# Antibody variants against UPF0147 protein Vdis_0933

The target is UPF0147 protein Vdis_0933 from Thermoprotei: MFLYLIINDCSAKRSFLVVKNMSSRQTPGLSRDETDERIKQALYYLTRVVQDMGIPRNIRRAASEAVRVLMDPNMSPGLKASTVISILDEALADPNMPLFSRVIFWQVISLLEQIKDSV

The starting Fv, with heavy chain (HC) and light chain (LC) each numbered sequentially: VH: QVQLVQSGAEVKKPGSSVKVSCKASGYTFTDYAMNWVRQAPGQGLEYLGIIAIQYGGKNYNEKFKGRVTITADKSTSTAYMELSSLRSEDTAVYYCARDSEEDGTESSHGGVWGQGTMVTVSS VL: DVVMTQSPLSLPVTLGQPASISCRSSQSLVNSYGVTLLYWFQQRPGQSPRRLIYQASNRTSGVPDRFSGSGSGTDFTLKISRVEAEDVGVYYCMQSAYDPYTFGQGTKLEIK

Predicted structure:
């Protein structure tokens, strides 16, 4: 329920993949709204992994821990980004990870690197 | 009880590095983030960075980017802060500070502090 | 960086009288979860800081109830209803809503 309310704002934004290479040279600092939007997008993608019972349990657990971190009201955005990237990178080392979940984790890392780079 | 015990005072030359340790006891080390803060003599408090020990996530104050490295050793329950390319302006007491559980999360800041480590940078 | 401005910087107070310290932030400290990420610390002479107040208004365990925090958004106040001798020290506000975390300049409380 709580995660559903956050995701509603992000449901139309599947095209974020297009601009990663453009944003790497010009991140003088994200606004609060831009940071919140990236967190919402990350939550959207990770929740799809958590809910897909066709994905191996260790990968779903990594996604679930990442969601818990992103939902922590006391964590700064920079610490959230750094912590989630670390969780997902560890999971990506599994050679048996399904390709579509691997792509999702790379997409989330790309979103969160924008927060980490701006701080 | 909960304790953070830091390494002893250090005197360093400009251009060198210092690594301050912070040994934690009395709690589950991986359950809480560790913050690093410094205080130059007669001055206020200045934030250096944080490590989320469970997963190794880190965040640094941009002012110190490239010079500060924060790490932790889970097997010894010890956090470390290393500051490189030391300048006289880095003369300060360096504190580790654990997040507190009183606000219902592991990330609430500044609940338990170490005793401080004086680092003096002089020619 | 979010600027935290404390007032006054020096606060001489008569024992038993109230004291009030102001802290103002350059940005709202309320995050998207509705939590106000403002903290108050006390540093007694020769000691490490200790946290008095978290999330603007919650007292840390073991802090006397004569200490109270209030405020919202950008304007915050620490009050001591009746100053005691052990309250001498420097008081700092801190924000963790934005990276990097920043402190106010400190308010030195002295008994006059």
């Amino acid at each position: 329920m709580f995660l559903y309310l956050i995701i509603n704002d992000c449901s139309a934004k599947r095209s974020f993949l297009v601009v990663k290479n453009m944003s790497s040279r010009q991140t003088p600092g994200l606004s609060r709204d831009e940071t919140d939007e990236r967190i919402k997008q990350a939550l959207y993608y990770l929740t799809r992994v958590v809910q897909d019972m066709g994905i191996p349990r260790n990968i779903r657990r990594a996604a679930s821990e990442a969601v818990r971190v992103l939902m922590d009201p006391n964590m700064s955005p920079g610490l959230k980004a750094s912590t989630v990237i670390s969780i997902l990178d560890e999971a990506l080392a599994d050679p048996n990870m399904p390709l579509f979940s691997r792509v999702i984790f790379w997409q989330v890392i790309s979103l969160l690197e924008q927060i980490k780079d701006s701080v | 009880q909960v304790q953070l015990v830091q390494s002893g005072a250090e005197v360093k030359k400009p251009g060198s590095s210092v690594k301050v340790s912070c040994k934690a006891s009395g709690y589950t080390f991986t359950d809480y983030a560790m913050n690093w803060v410094r205080q130059a003599p007669g001055q206020g408090l200045e934030y250096l960075g944080i490590i989320a020990i469970q997963y190794g996530g880190k965040n640094y104050n941009e002012k110190f980017k490239g010079r500060v490295t924060i790490t932790a050793d889970k097997s010894t329950s010890t956090a470390y802060m290393e500051l490189s390319s030391l300048r006289s302006e880095d003369t300060a007491v360096y504190y580790c500070a654990r997040d507190s559980e009183e606000d219902g999360t592991e990330s609430s800041h500044g609940g338990v502090w170490g005793q401080g480590t004086m680092v003096t940078v002089s020619s | 960086d979010v600027v935290m401005t404390q007032s006054p910087l020096s606060l001489p107070v008569t024992l038993g009288q109230p004291a009030s310290i102001s802290c103002r932030s350059s940005q709202s400290l309320v995050n998207s979860y509705g939590v106000t990420l403002l903290y108050w610390f006390q540093q007694r002479p020769g000691q490490s800081p200790r946290r008095l107040i978290y999330q603007a208004s919650n007292r840390t365990s073991g802090v006397p109830d004569r200490f109270s925090g209030s405020g919202s958004g950008t304007d915050f106040t620490l009050k001591i209803s009746r100053v005691e001798a052990e309250d001498v020290g420097v008081y700092y506000c801190m924000q963790s809503a934005y990276d990097p975390y920043t402190f106010g300049q400190g308010t030195k409380l002295e008994i006059k």

Every structure and outcome here is a computational prediction, and none comes from an experiment.

## Trial 1: LC positions 32 and 37

For binding to the target, LC S to N at position 32 together with L to F at position 37 is predicted to be strongly detrimental. In the starting design, LC S32 grazes target R32 and D36, while LC L37 rests against target N74. The variant cannot be placed reliably on the target, and neither mutation can be blamed alone. The starting design remains the parent sequence, the best so far.

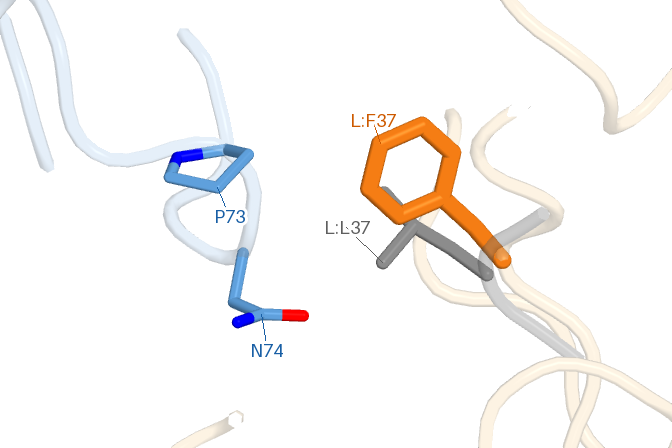
LC L to F at position 37 is overlaid on the earlier pose, with the old side chain gray, the new one orange, and target P73 and N74 blue. The close-ups each come from a single predicted structure, whose polar contacts are dashed; the description keeps to bonds found in a majority of the models.

## Trial 2: LC position 39

The modelled outcome of LC Y to L at position 39 is a loss in target engagement. The tyrosine just reaches target N74, whereas leucine makes no lasting contact. The ring may support that edge of the site or its own neighbouring loops, and we keep it.

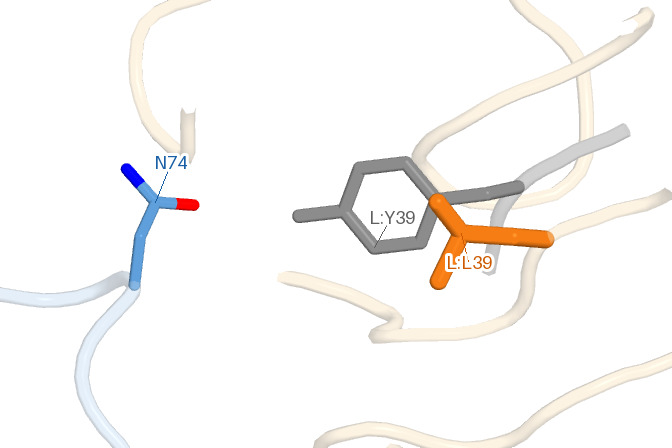
LC Y to L at position 39 is shown with target N74.

## Trial 3: HC position 57

With HC G to N at position 57, the predicted binding outlook is strongly negative. The glycine lightly touches target L79, S82 and T83, and its replacement leaves no dependable model of the complex. There may be little room against this helix, or the loop may need glycine's backbone freedom. Glycine stays.

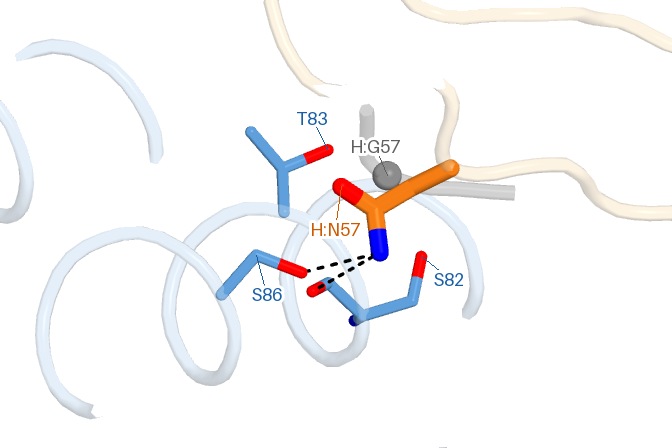
HC G to N at position 57 is shown with target S82, T83 and S86.

## Trial 4: HC positions 56 and 101

For predicted binding, HC G to N at position 56 together with E to T at position 101 is beneficial. HC N56 brushes target S86, where glycine had no persistent contact, while neither residue at HC 101 engages the target. Elsewhere, HC Y55 loses its hydrogen bond to target E65, and LC D99 loses contact with target V119. These changes hardly explain the gain, and the credit cannot be divided. Both mutations enter the parent sequence.

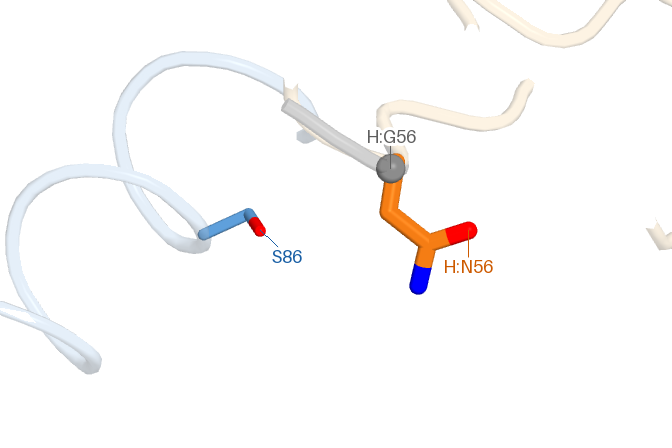
HC G to N at position 56 is shown with target S86.

## Trial 5: HC position 50

The computed outcome of HC I to L at position 50 is weaker engagement. Both isomers lie against target L79, and HC Y55 even regains its hydrogen bond to target E65, so the contacts leave the loss unexplained. Perhaps isoleucine's branching fits this hydrophobic spot better. We retain it.

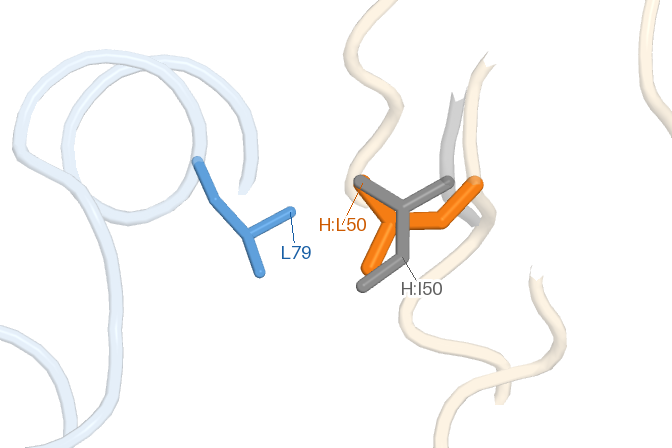
HC I to L at position 50 is shown with target L79.

## Trial 6: LC position 99

For LC D to H at position 99, the computed binding outlook is sharply negative. The aspartate hydrogen-bonds to target S76 and the backbone of target G78, at the start of a helix, where exposed amides suit a small, negatively charged acceptor. The histidine variant has no trustworthy pose, plausibly because its ring cannot reproduce that arrangement. Aspartate stays.

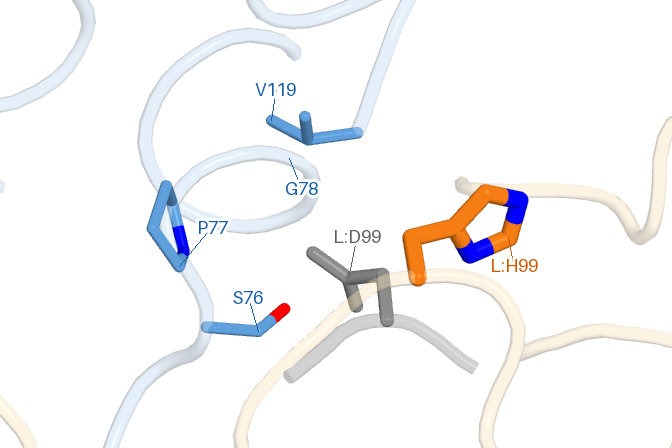
LC D to H at position 99 is shown with target S76, P77, G78 and V119.

## Trial 7: LC position 33

For binding to the target, LC Y to F at position 33 is predicted to be neutral. The ring still lies against target M71 and P73, but removing the hydroxyl removes the hydrogen bonds to target K80 and the L70 backbone. These apparently add little, perhaps because water can replace them. The parent sequence is unchanged.

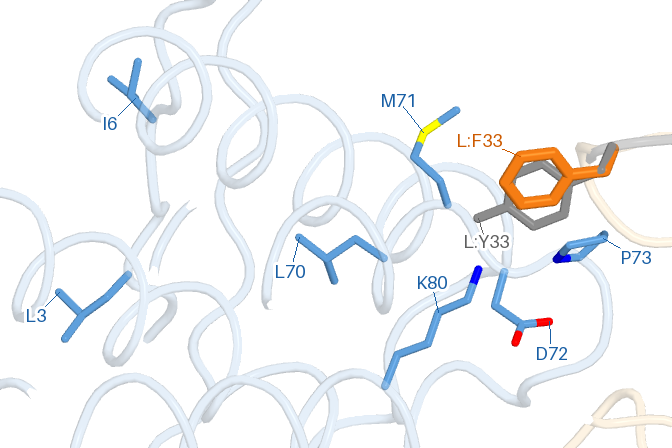
LC Y to F at position 33 is shown with target residues including L70, M71, P73 and K80.

## Trial 8: LC position 37

The expected outcome of LC L to V at position 37 is essentially no change in engagement. Leucine sits against target N74, while the shorter valine only skims target P73 and N74. A snug fit here seems dispensable, but with nothing gained, leucine stays.

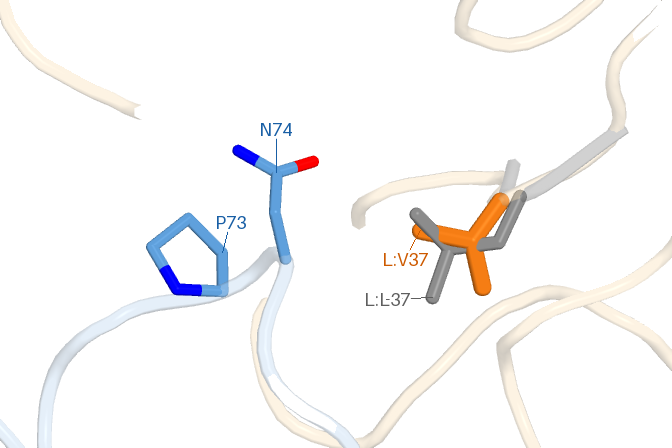
LC L to V at position 37 is shown with target P73 and N74.

## Trial 9: HC position 108

With HC S to Y at position 108, the predicted binding outlook is strongly positive. Serine has no consistent target contact, whereas tyrosine settles against target N74. Nearby, HC E106 now leans on target P73 and hydrogen-bonds to target N74. The broad ring probably covers the asparagine while helping to position CDR-H3 against this target loop. The mutation is carried forward.

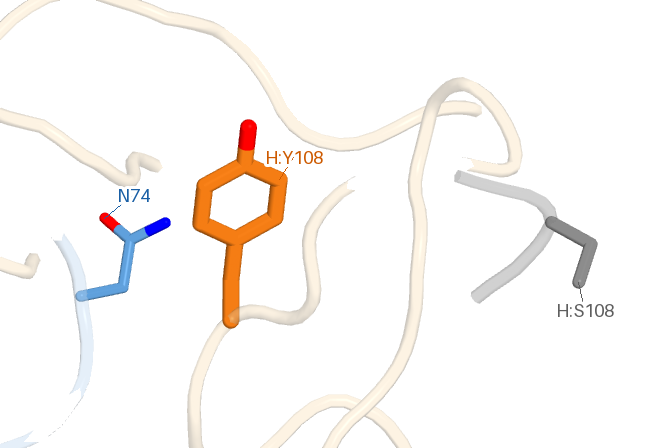
HC S to Y at position 108 is shown with target N74, the old binder overlaid on the new pose.

## Trial 10: LC position 29

For modelled binding, LC L to E at position 29 is neutral. Leucine has only a glancing contact with target R32. Glutamate could in principle pair with that arginine, but it forms no stable interaction with the target and is not adopted.

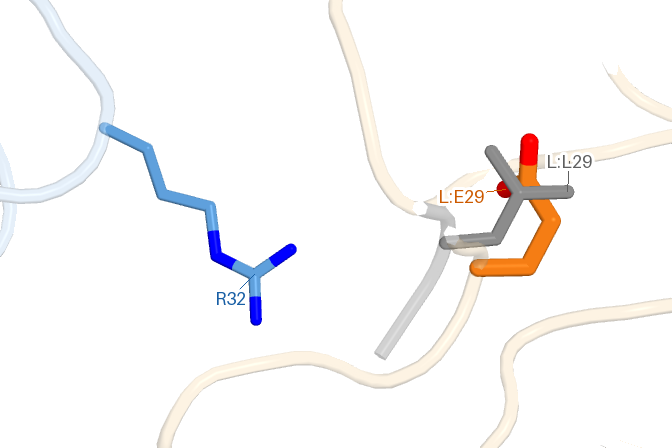
LC L to E at position 29 is shown with target R32.

## Trial 11: LC position 97

The predicted outcome of LC A to G at position 97 is much the same engagement as before. Either residue makes only faint contact with target R32 and P77, suggesting that the methyl group contributes little. The parent sequence keeps alanine.

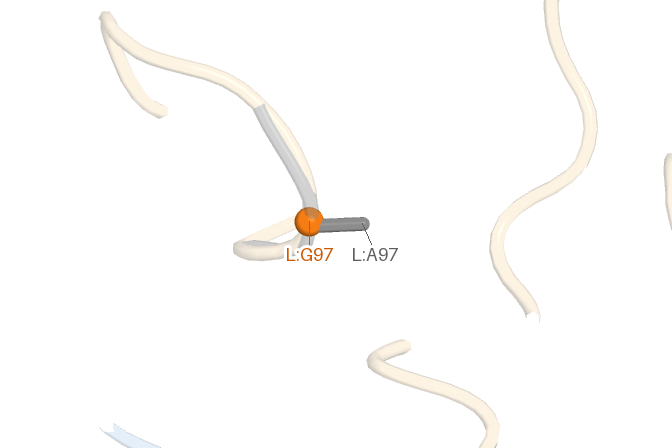
LC A to G at position 97 is shown with the old binder overlaid on the new pose.

## Trial 12: HC position 55 and LC position 101

For HC Y to R at position 55 combined with LC Y to L at position 101, the modelled binding outlook is strongly negative. HC Y55 spans target E65, T83 and I87, and in the current parent sequence it hydrogen-bonds to target E65 and, through its backbone, target S86. LC Y101 rests on target S76. The variant's placement is too uncertain to interpret. Lost aromatic packing is a plausible cause, but either mutation or both could be responsible. Both tyrosines stay.

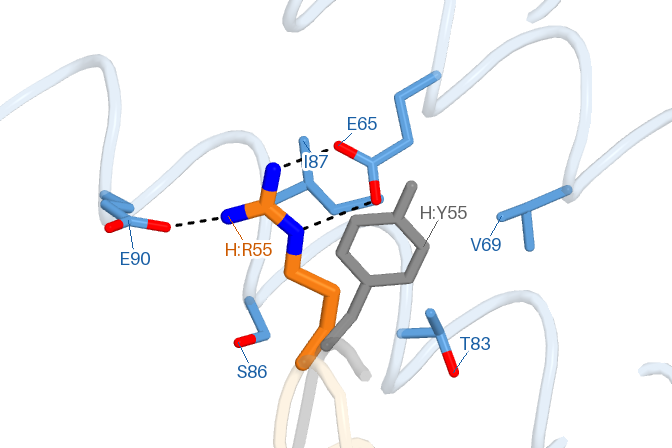
HC Y to R at position 55 is shown with target E65, V69, T83, S86, I87 and E90.

## Trial 13: HC position 108

For binding to the target, HC Y to R at position 108 is predicted to be highly detrimental. Arginine still lies against target N74, but HC E106 loses its contact with target P73 and its hydrogen bond to target N74. Serine did not support those interactions either, which suggests that the ring's shape matters beyond simply reaching the target. We keep tyrosine.

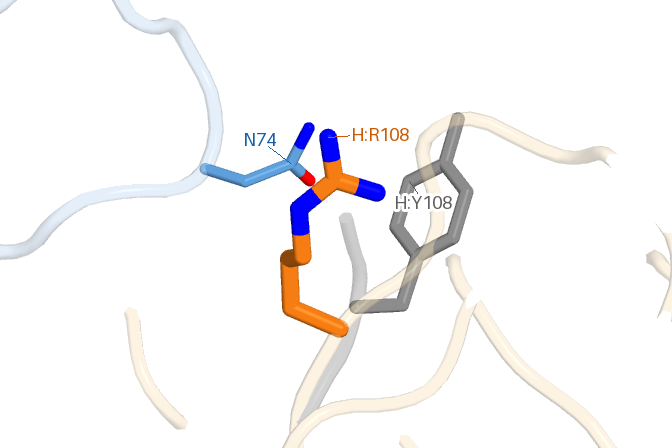
HC Y to R at position 108 is shown with target N74.

## Trial 14: LC position 28

The computed outcome of LC S to Q at position 28 is no appreciable change in engagement. The serine's backbone hydrogen-bonds to target R32, whereas glutamine merely grazes that residue. This bond appears to count for little, and the parent sequence stands.

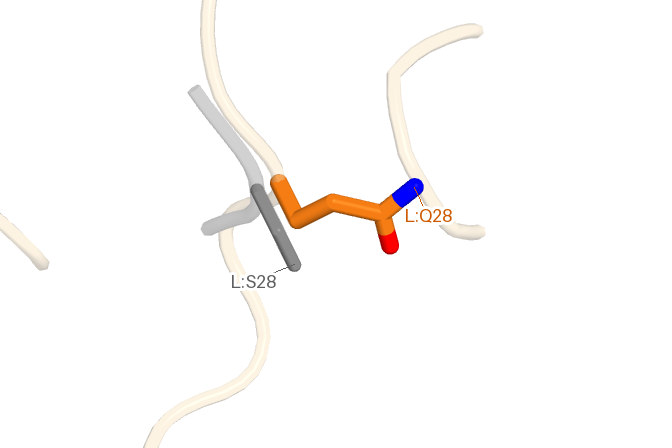
LC S to Q at position 28 is shown in close-up.

## Trial 15: HC position 52

With HC A to V at position 52, the predicted binding outlook is positive. Alanine scarcely reaches target L79 and T83, while valine nestles against both, and HC Y55 gains contact with target V69. The added methyl groups probably fill spare room over the leucine and the nonpolar part of the threonine. Valine joins the parent sequence.

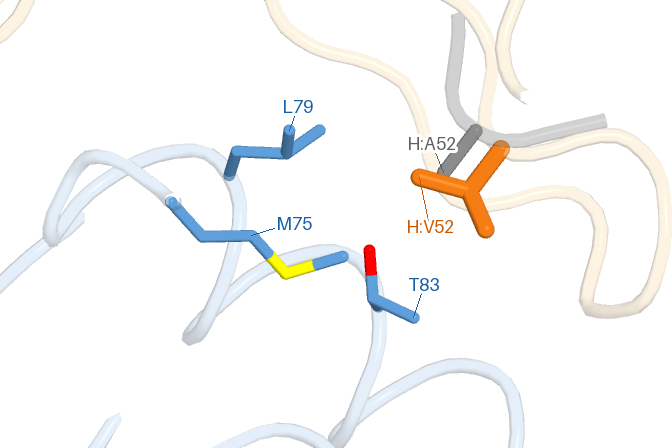
HC A to V at position 52 is shown with target M75, L79 and T83.

## Trial 16: LC position 33

For predicted binding, LC Y to V at position 33 is neutral. Tyrosine covers target M71 and P73 and hydrogen-bonds to target K80 and the L70 backbone, while valine keeps only a light touch on target P73. The contacts do not explain this tolerance, but together with the phenylalanine result, it suggests that neither hydroxyl nor ring is essential. The mutation is not carried forward.

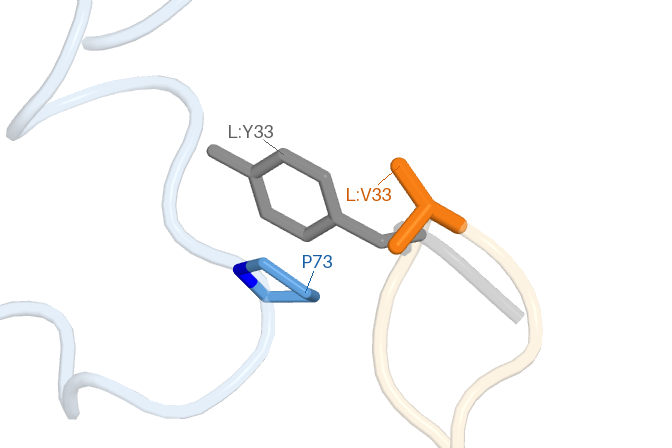
LC Y to V at position 33 is shown with target P73, the old binder overlaid on the new pose.

## What this target wants from a binder

The best design overall is: VH: QVQLVQSGAEVKKPGSSVKVSCKASGYTFTDYAMNWVRQAPGQGLEYLGIIVIQYNGKNYNEKFKGRVTITADKSTSTAYMELSSLRSEDTAVYYCARDSTEDGTESYHGGVWGQGTMVTVSS VL: DVVMTQSPLSLPVTLGQPASISCRSSQSLVNSYGVTLLYWFQQRPGQSPRRLIYQASNRTSGVPDRFSGSGSGTDFTLKISRVEAEDVGVYYCMQSAYDPYTFGQGTKLEIK

Its mutations are all in the HC: A to V at position 52, G to N at position 56, E to T at position 101 and S to Y at position 108. It is predicted to bind far better than the start, and its interface is modelled with confidence.

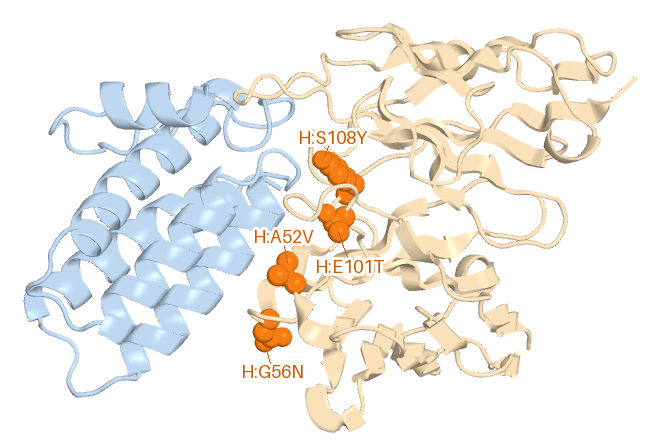
The final complex has the target in pale blue, the binder in pale orange, and side chains that differ from the start as orange spheres.

The predictions favor close coverage of the target's P73–N74 loop and the following helix. At the loop, they prefer an aromatic residue, HC Y108, against target N74, with HC E106 hydrogen-bonding alongside. At the start of the helix, they favor a compact acceptor, LC D99, for target S76 and G78. Along it, they favor beta-branched hydrophobic residues, HC I50 and V52, over target L79, with glycine at HC 57. LC Y39 is worth keeping, as are HC Y55 and LC Y101, although that pair is only tested together.

The predictions argue against serine or arginine at HC 108, asparagine at HC 57, histidine at LC 99, leucine at HC 50 or LC 39, and LC N32 combined with F37. By contrast, LC positions 28, 29, 33 and 97 tolerate the substitutions tried, and LC 37 accepts valine. Even the well-connected LC Y33 is replaceable, so an abundance of contacts does not by itself show that a residue carries the predicted binding.